The target was a nitrogen regulatory protein from Chitinibacteraceae.

Target sequence: MVTHPMNIAELIKPETILLDLNVSTRNRLFEEIARKLEQQYGLNRDQIVKSLIAREELGSTALGLGMALPHARLKGLTEAKAVYVRTTLALPFDAPDGKPVSHVLALLVPERATEAHLQLLASVAQLFSDQDFRQRLRSCATPDAVYQLFQTSAQA

Starting binder sequence: SERERRIRRLEELLVRLHEIVKREGRVDAREAARRLGISVEEARRVRVIAYAFSPEELEELAEILRQ

This is the structural model for those sequences.
């Protein structure tokens, strides 16, 4: 069986891009992410928060350089969902480089999508390791600009 | 594609680093670079990315790549 990585560009939507979110803790960030996913997709907010916290307790999902990739499997989910957040102020995330995080891409994946979700995680981590991409992401002023950046960057 | 090849290479490096850490404990970027056959800068990046994965996720990735 041939498995290809999912493309994050297919998962990012303007409706789930949150810019200049004013939160001060990782758990409050997770609550806002869950609220958005509930609003857009009818997903269970409490289940999302619990799942993200449980994964984070196994070790921080911060990538360094101001970026984090919180993620979790969600029971009942049929396809992956993503939320991009940029916070007003960088918040503590226990990053391996000691830097606080202001750019977050949260990923919720189906329980049975082990191969697909790991490859997706790796692909996003590779994208975030690109300095030009990070600089452009910081400069985006609107959700549509973020959406367009992912469309052009993740497919190349 | 080139993107797909870069992602696959990252996955392979993550799994190889994971196996080293399982056997020997943490290694710094210079030792990781030597063991993985990559630059110190790339090893530093791979080490940072690896922290975003849980040990269980890295084991799952290792099983996938063995197939």
């Amino acid at each position: 069986m041939v498995t290809h990585p999912m493309n994050i560009a297919e998962l990012i939507k303007p409706e789930t891009i949150l810019l200049d979110l004013n939160v001060s803790t990782r758990n409050r960030l997770f609550e806002e992410i869950a609220r958005k996913l509930e609003q857009q997709y009818g997903l269970n907010r409490d289940q999302i928060v619990k799942s993200l916290i449980a994964r984070e307790e196994l070790g921080s999902t911060a990538l360094g350089l101001g970026m984090a990739l919180p993620h979790a499997r969600l029971k009942g989910l049929t396809e992956a969902k993503a939320v991009y957040v940029r916070t007003t102020l960088a918040l503590p995330f226990d990053a391996p480089d000691g830097k606080p995080v202001s750019h977050v891409l949260a990923l919720l994946v189906p329980e049975r999508a082990t191969e697909a979700h790991l490859q997706l995680l790796a692909s996003v981590a590779q994208l975030f390791s690109d300095q030009d991409f990070r600089q452009r992401l910081r400069s985006c002023a609107t959700p549509d600009a973020v959406y367009q950046l992912f469309q052009t960057s993740a497919q190349a | 594609s080139e993107r797909e090849r870069r992602i696959r290479r990252l996955e392979e490096l993550l799994v190889r680093l994971h196996e080293i850490v399982k056997r020997e404990g943490r290694v710094d970027a210079r030792e990781a670079a030597r063991r993985l056959g990559i630059s110190v800068e790339e090893a530093r990046r791979v080490r940072v990315i690896a922290y975003a994965f849980s040990p269980e996720e890295l084991e799952e990735l290792a099983e996938i790549l063995r197939q």

Every structure and every effect on binding described here came from computation, and none was measured.

Let's begin with V48M, in the binder's third helix. In its presence, predicted binding to the target appeared greatly enhanced over the starting design. The valine had rested against the target's L63. Methionine kept that contact and reached on to L65, in the same target loop, and to S129, in a helix. Next door, the binder's I49 picked up the target's Q126 and S129, and farther off, the binder's R8 formed a salt bridge with the target's E115. A long, flexible, nonpolar side chain probably filled a space that valine was too short to span. This mutant became our reference, the design to beat.

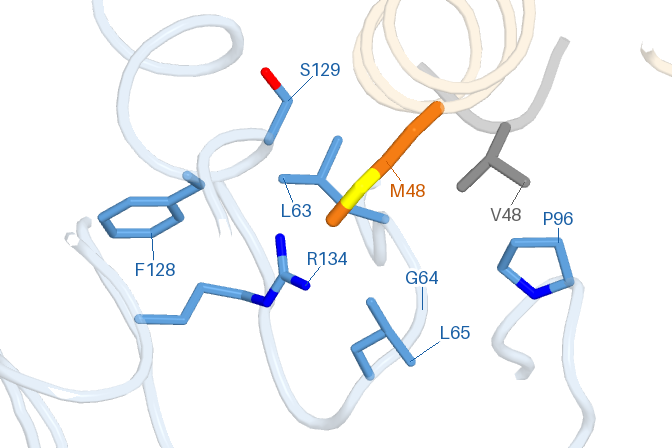
V48M, with the old side chain in gray, the new one in orange, and target residues including L63, L65 and S129 in blue. Dashes in these pictures mark polar contacts in a single prediction; the description keeps to bonds found in a majority of the models.

Next came I7R in the binder's first helix, together with Y51M in its third: predicted binding went down against the reference. Arginine lay against the target's Q119, as isoleucine had, and found no new partner for its charge. The tyrosine had covered the target's L63 and P96, whereas methionine kept only P96. A broad ring may suit that nonpolar patch better, but with both substitutions made together, we could not assign the loss to either. Neither was kept.

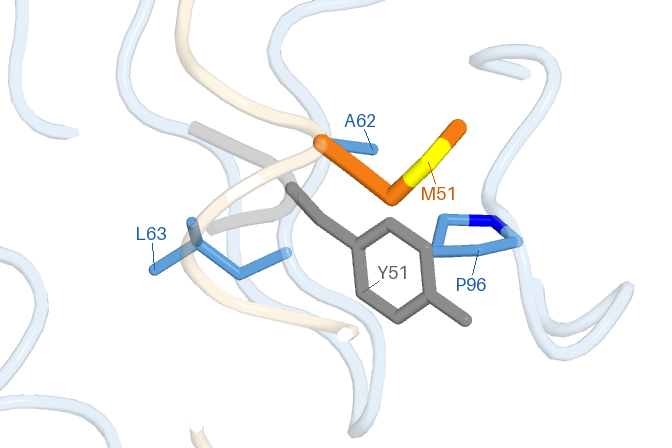
Y51M beside the target's A62, L63 and P96.

According to the calculations, the pair R6K and E60W appeared to compromise binding. In the binder's first helix, R6 had hydrogen-bonded to the backbone of the target's last residue, A156; lysine leaned on the target's Q126 instead. In the binder's fourth helix, E60 had made a salt bridge with R73, on a target strand. Tryptophan lay against R73 and L118, but had no negative charge to offer. Either lost polar interaction could have mattered, and the reference stayed as it was.

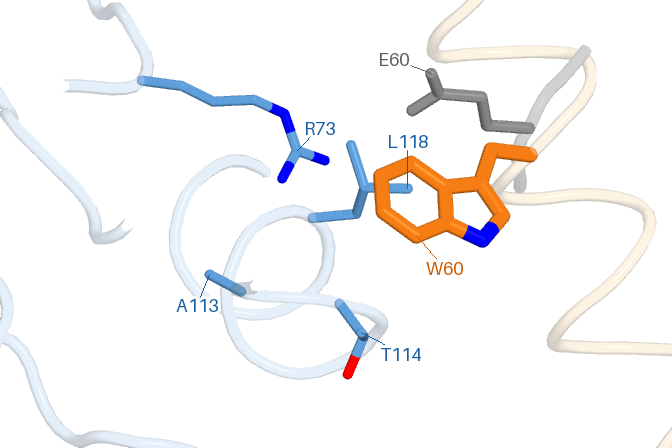
E60W with the target's R73, T114 and L118.

Probably, by the prediction, I38V left the binder holding the target about as tightly as the reference did. This position sat in a binder loop, and neither side chain made a lasting contact with the target. Trimming a methyl group there apparently mattered little, and we move on with isoleucine still in place.

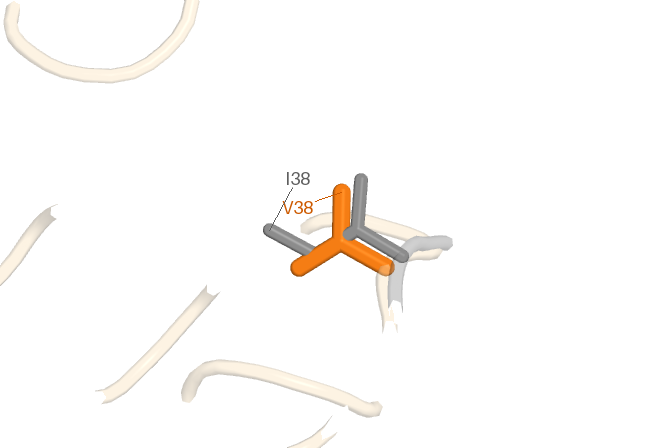
I38V, with no target residue near enough to be drawn.

In the presence of A52Y, in the binder's third helix, predicted binding appeared sharply diminished. The alanine had nestled against the target's L121 while its backbone hydrogen-bonded to the target's R55. Tyrosine kept that bond, spread over the target's T61, L63, L69, H71 and A125, and added hydrogen bonds to H71 and the L69 backbone. Now, that sounds like progress. But the L121 contact disappeared, as did the one between the binder's I49 and the target's S129. The likely reading is that a large ring in a tight space disturbed the fit around it. Alanine stayed.

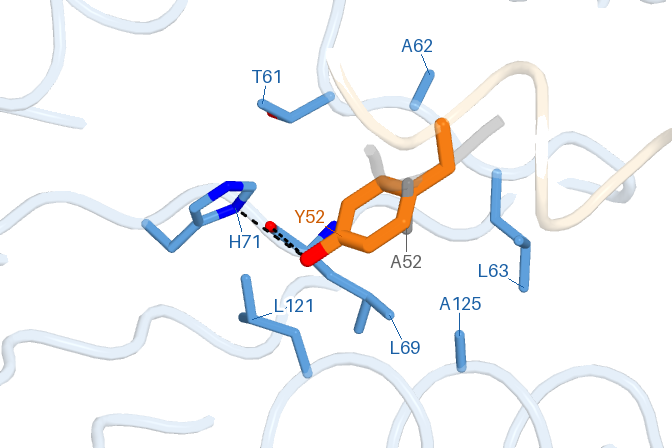
A52Y among the target's T61, L63, L69, H71, L121 and A125.

Then R3A with L10F, both in the binder's first helix: predicted binding fell far below the reference. R3 had lain against the target's N7, while alanine only grazed A156. Phenylalanine met the same target residues as leucine, A122 and Q126. Meanwhile the binder's M48 slid off the target's L63 and S129 toward G64 and D97. Perhaps the bulkier ring shifted the binder, or perhaps the missing arginine did; this mutant could not separate them, and it was dropped.

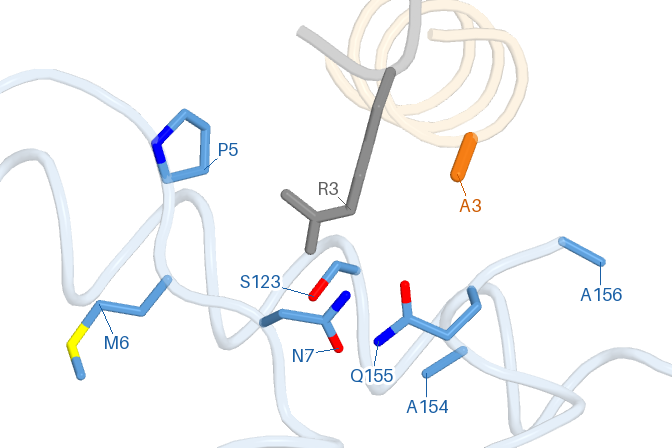
R3A near the target's N7, A154 and A156.

In the modelling, M48I combined with L61F appeared to compromise binding severely. Isoleucine at binder position 48 touched only the target's L63, giving up L65 and S129. That is just the pattern we saw with valine, and it suggests that short, branched side chains lacked the reach. In the binder's fourth helix, phenylalanine sat on the target's L118 as leucine had, so its extra bulk found no new partner. It may have shared in the loss, and both substitutions were set aside.

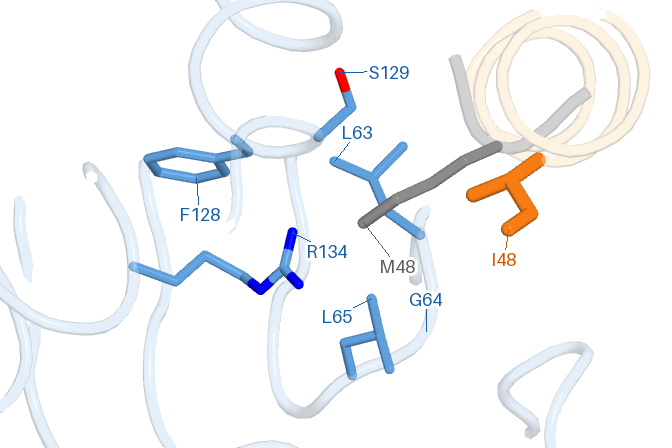
M48I facing the target's L63, L65 and S129.

E4Q, near the start of the binder's first helix, probably left predicted binding just about as tight as before. The glutamate had touched the target's P5, and glutamine had no persistent partner. Neither the charge nor that peripheral contact seemed to count for much, and the reference was unchanged.

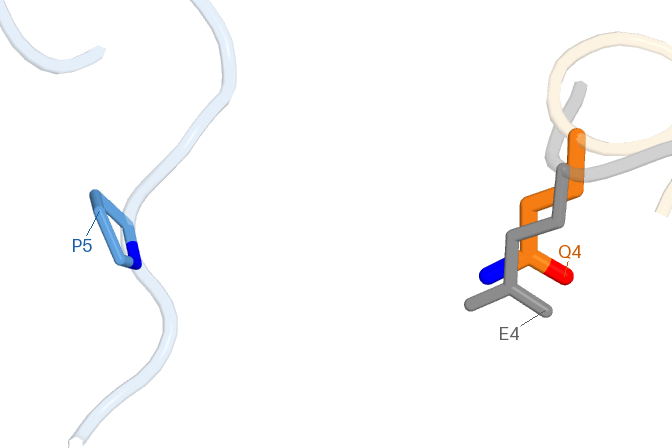
E4Q near the target's P5.

With R3I present, the binder's computed grip on the target appeared diminished. Isoleucine traded the arginine's contact with the target's N7 for one with A156. The binder's R6 also lost its hydrogen bond to the A156 backbone, and the binder's A52 came off the target's L121. Here position 3 was changed alone, so we can infer that a long, polar side chain suited this spot near the target's chain ends better than a nonpolar one. That would also fit the earlier mutant carrying alanine. Arginine remained.

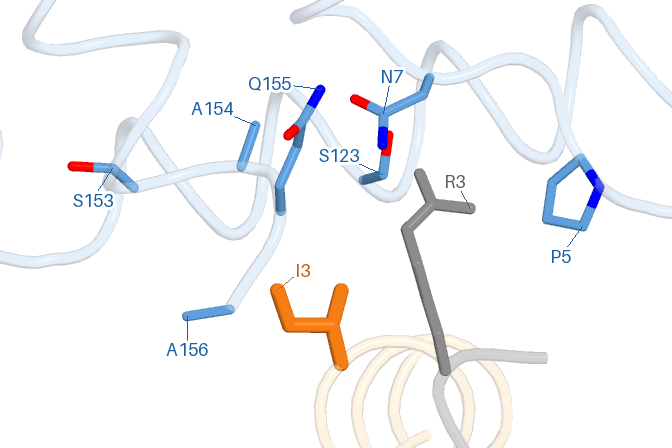
R3I with the target's N7, A154 and A156.

Now F53V, in the loop between the binder's third and fourth helices: predicted binding was far down on the reference. The phenylalanine ring had sat on L118, L121 and A122, a nonpolar face of a target helix. Valine merely brushed the target's R55, L118 and L121, and the neighboring binder residue, A52, lost L121 too. Valine is hydrophobic, but it was presumably much too small to cover this surface. The ring was retained.

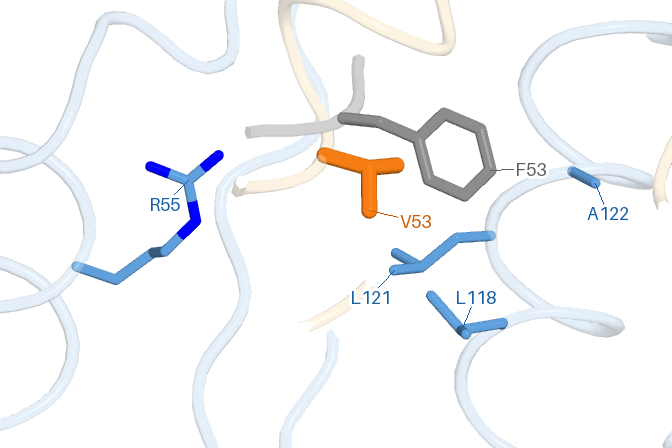
F53V against the target's R55, L118, L121 and A122.

By the calculations, Q67P appeared to be neutral for binding. This was the binder's last residue, and neither glutamine nor proline stayed in contact with the target. Proline can disrupt the middle of a helix, but at the tip of the chain there was probably little to disturb. The substitution was not carried forward.

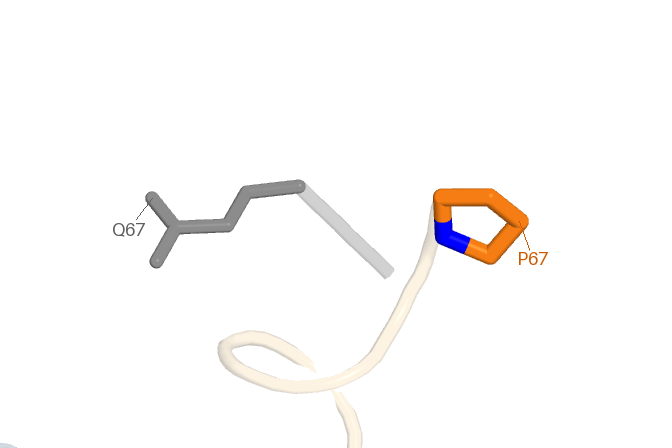
Q67P, with the old binder laid onto the new pose and no target residue close enough to be drawn.

S54G probably left the binder holding the target far less tightly, as predicted against the reference. This serine, next to F53 in the binder's loop, had only skimmed the target's R55 and L58, and glycine skimmed R55 alone. So the direct contacts hardly explain the size of the effect. But the surroundings moved: the binder's M48 left the target's L65 and S129, and the backbone of the binder's F53 gained a hydrogen bond to the target's H71. Glycine may have loosened a turn that positioned those side chains. Serine stayed.

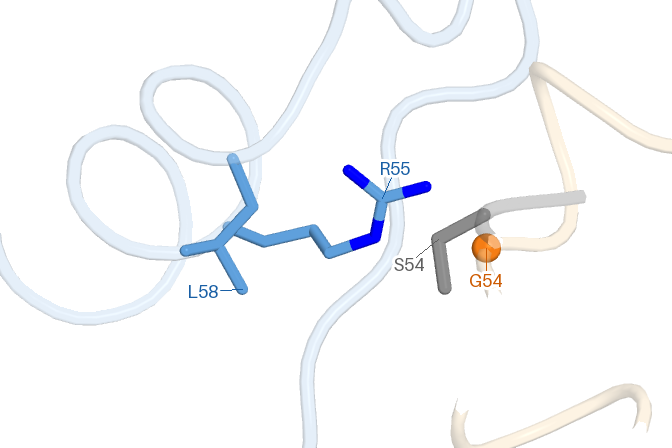
S54G beside the target's R55 and L58.

In the presence of E11N, in the binder's first helix, modelled binding appeared diminished. Glutamate had made only glancing contact with the target's Q119, and asparagine did much the same with Q119 and A122. The salt bridge from the binder's R8 to the target's E115 was lost, though that need not have been the cause. Asparagine is also less comfortable in a helix than glutamate, which offers one possible explanation. The reference held.

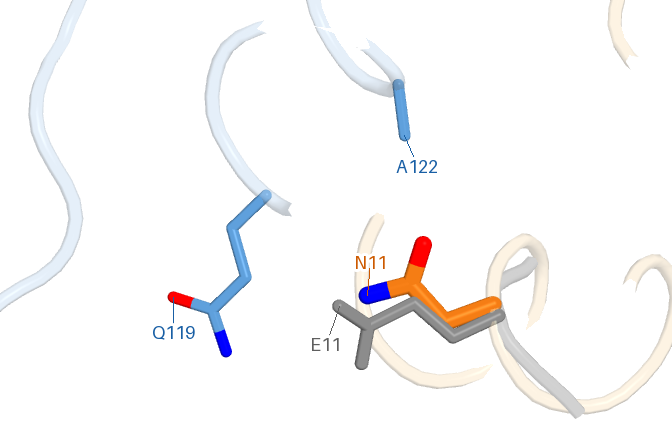
E11N near the target's Q119 and A122.

Back to the binder's loop for F53Y: predicted binding was down against the reference. Tyrosine kept the ring's contacts with the target's L118, L121 and A122, and added hydrogen bonds to the backbones of L118 and A122. Why might that not help? Backbone groups within a helix are mostly paired already, and a hydroxyl has to shed water to reach them. Taken with the valine result, this suggested that the site wanted a side chain both large and nonpolar. Phenylalanine was kept again.

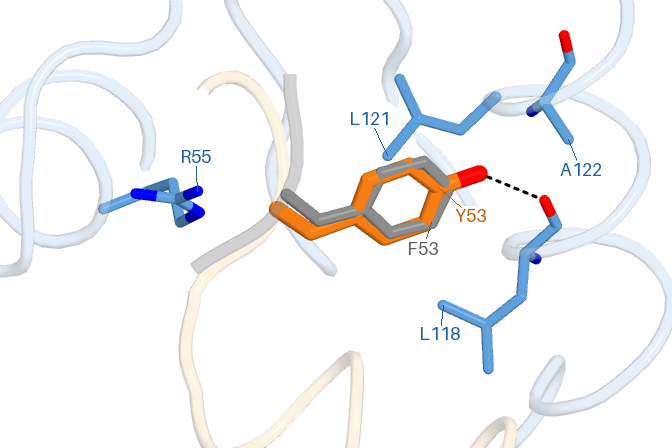
F53Y with the target's L118, L121 and A122.

According to the predictions, I7M, in the binder's first helix, appeared to boost binding. In the reference, isoleucine had reached only the target's Q119. Methionine lay along Q119, A122 and S123, extending to the next turn of that target helix. Its flexible, uncharged chain probably settled over those small residues in a way that neither isoleucine nor the earlier arginine had. This mutant, carrying V48M and I7M, became the reference.

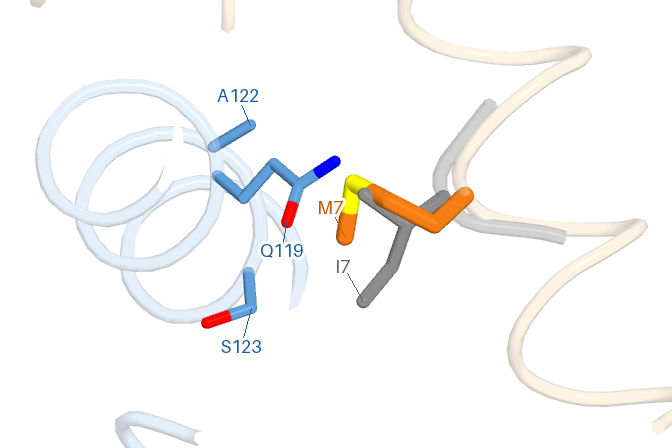
I7M along the target's Q119, A122 and S123.

Probably, R45F, in the binder's third helix, left predicted binding much weaker than in this new reference. Arginine had both rested on the target's S129 and hydrogen-bonded to it. Phenylalanine kept the touch but could not make the bond. The binder's first helix suffered too, with M7 and E11 losing their links to the target's Q119, and R8 its salt bridge to E115. An aromatic ring seemed a poor match for this polar end of the target helix, and it was not adopted.

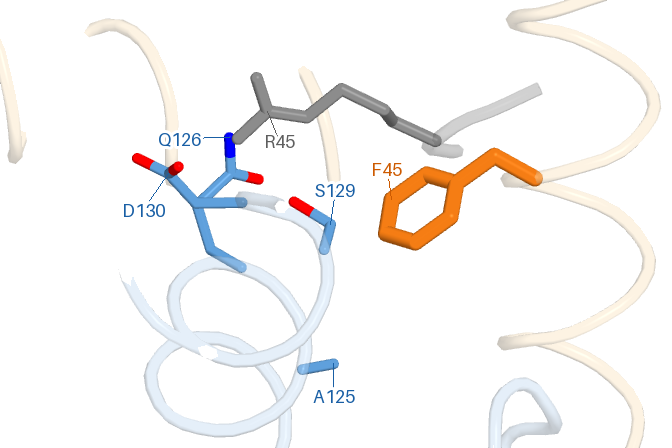
R45F near the target's Q126, S129 and D130.

In the presence of R44E and I49T, both in the binder's third helix, predicted binding appeared enhanced. Position 44 had no lasting target contact with either side chain. At position 49, isoleucine had lain against the target's A125, Q126 and S129. Threonine sat on A122 and A125 and hydrogen-bonded to Q126, so its mix of methyl and hydroxyl plausibly matched this partly polar surface. It is tempting to credit the threonine, but the charge reversal at 44 could have acted indirectly, and neither was tested alone. Both went into the reference.

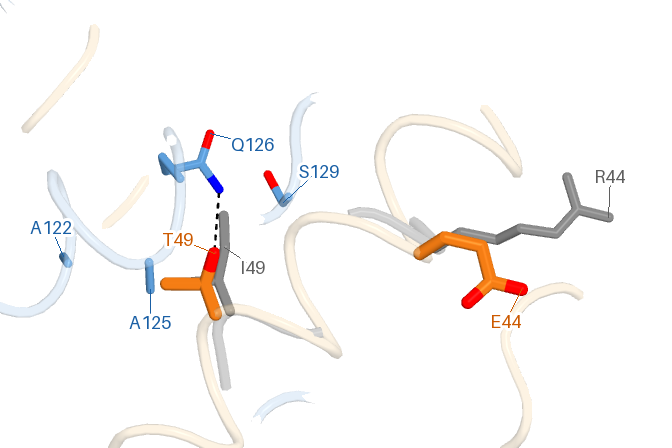
I49T and R44E, with the target's A122, A125, Q126 and S129.

Then R45K on the binder: predicted binding was essentially flat against the reference. Arginine by now hydrogen-bonded to the target's S129 and to the backbone of Q126. Lysine gave up those bonds, stayed against S129, and formed a salt bridge with the target's D130. One polar interaction apparently made up for the others, an option phenylalanine had not had. With nothing clearly gained, arginine remained.

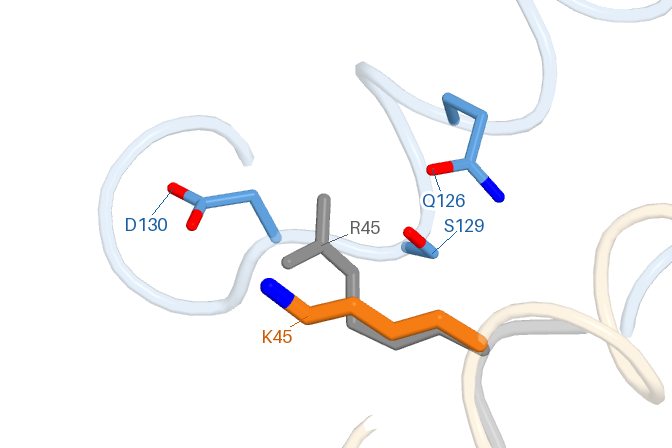
R45K with the target's Q126, S129 and D130.

In the calculations, R8Y together with E11I, both in the binder's first helix, appeared to be neutral for binding. Tyrosine gave up the arginine's salt bridge to the target's E115 and only brushed E115 and Q119. Isoleucine lost the glutamate's hydrogen bond to the target's Q119, but also removed a negative charge that had sat close to E115. Losses and gains may have cancelled. Notice, though, that the R8 salt bridge, missing from several weaker mutants, was dispensable in this combination. The pair was not kept.

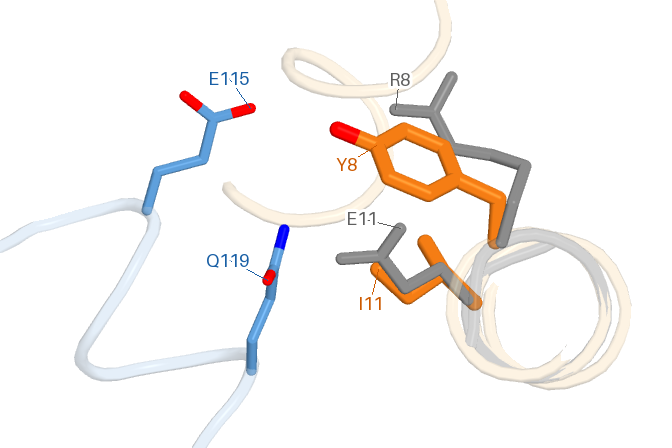
R8Y and E11I beside the target's E115 and Q119.

That left as the best design the mutant carrying I7M, R44E, V48M and I49T. It was predicted to bind far better than the starting design, with a confidently modelled interface.

Final binder sequence: SERERRMRRLEELLVRLHEIVKREGRVDAREAARRLGISVEEAERVRMTAYAFSPEELEELAEILRQ

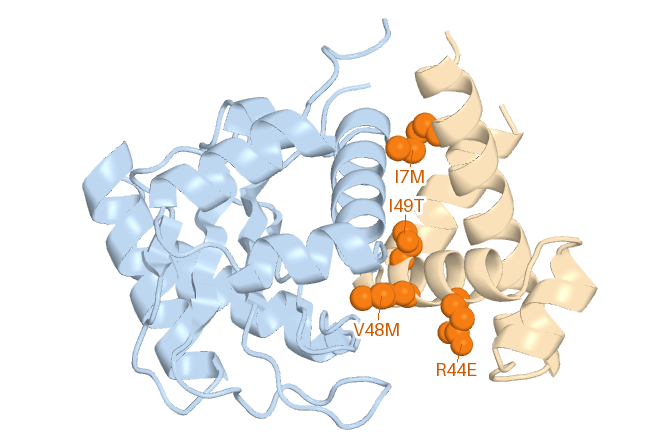
The whole final complex, with the target in pale blue, the binder in pale orange, and the side chains that differ from the start as orange spheres.

So what did this target want from a binder? Above all, the predictions favored close, nonpolar coverage of the target helix running from E115 to S129, and of the loop holding L63 and L65. On the binder, that meant phenylalanine at 53, over the target's L118, L121 and A122, with a small alanine beside it at 52. It also meant methionine's reach at 48, between the target's loop and S129, and at 7, along Q119, A122 and S123. The binder's L10, Y51 and L61 completed that surface, although they were only ever changed alongside other residues.

Around this core, the predictions favored polar partners: arginine or lysine at binder position 45, near the target's S129 and D130, and arginine over isoleucine at position 3. Threonine at 49, bonded to the target's Q126, was favored in company with glutamate at 44. The binder's E57 and E60 paired with the target's R55 and R73, though neither was tested alone. Binder positions 4, 38 and 67 tolerated the substitutions tried.

What the predictions disfavored was a bulky ring at binder position 52, a smaller or hydroxyl-bearing side chain at 53, short branched ones at 48, glycine at 54, phenylalanine at 45 and asparagine at 11. And as both tyrosine mutants at the center showed us, extra contacts and hydrogen bonds were no guarantee of tighter predicted binding; the side chain apparently had to match the size and polarity of its site.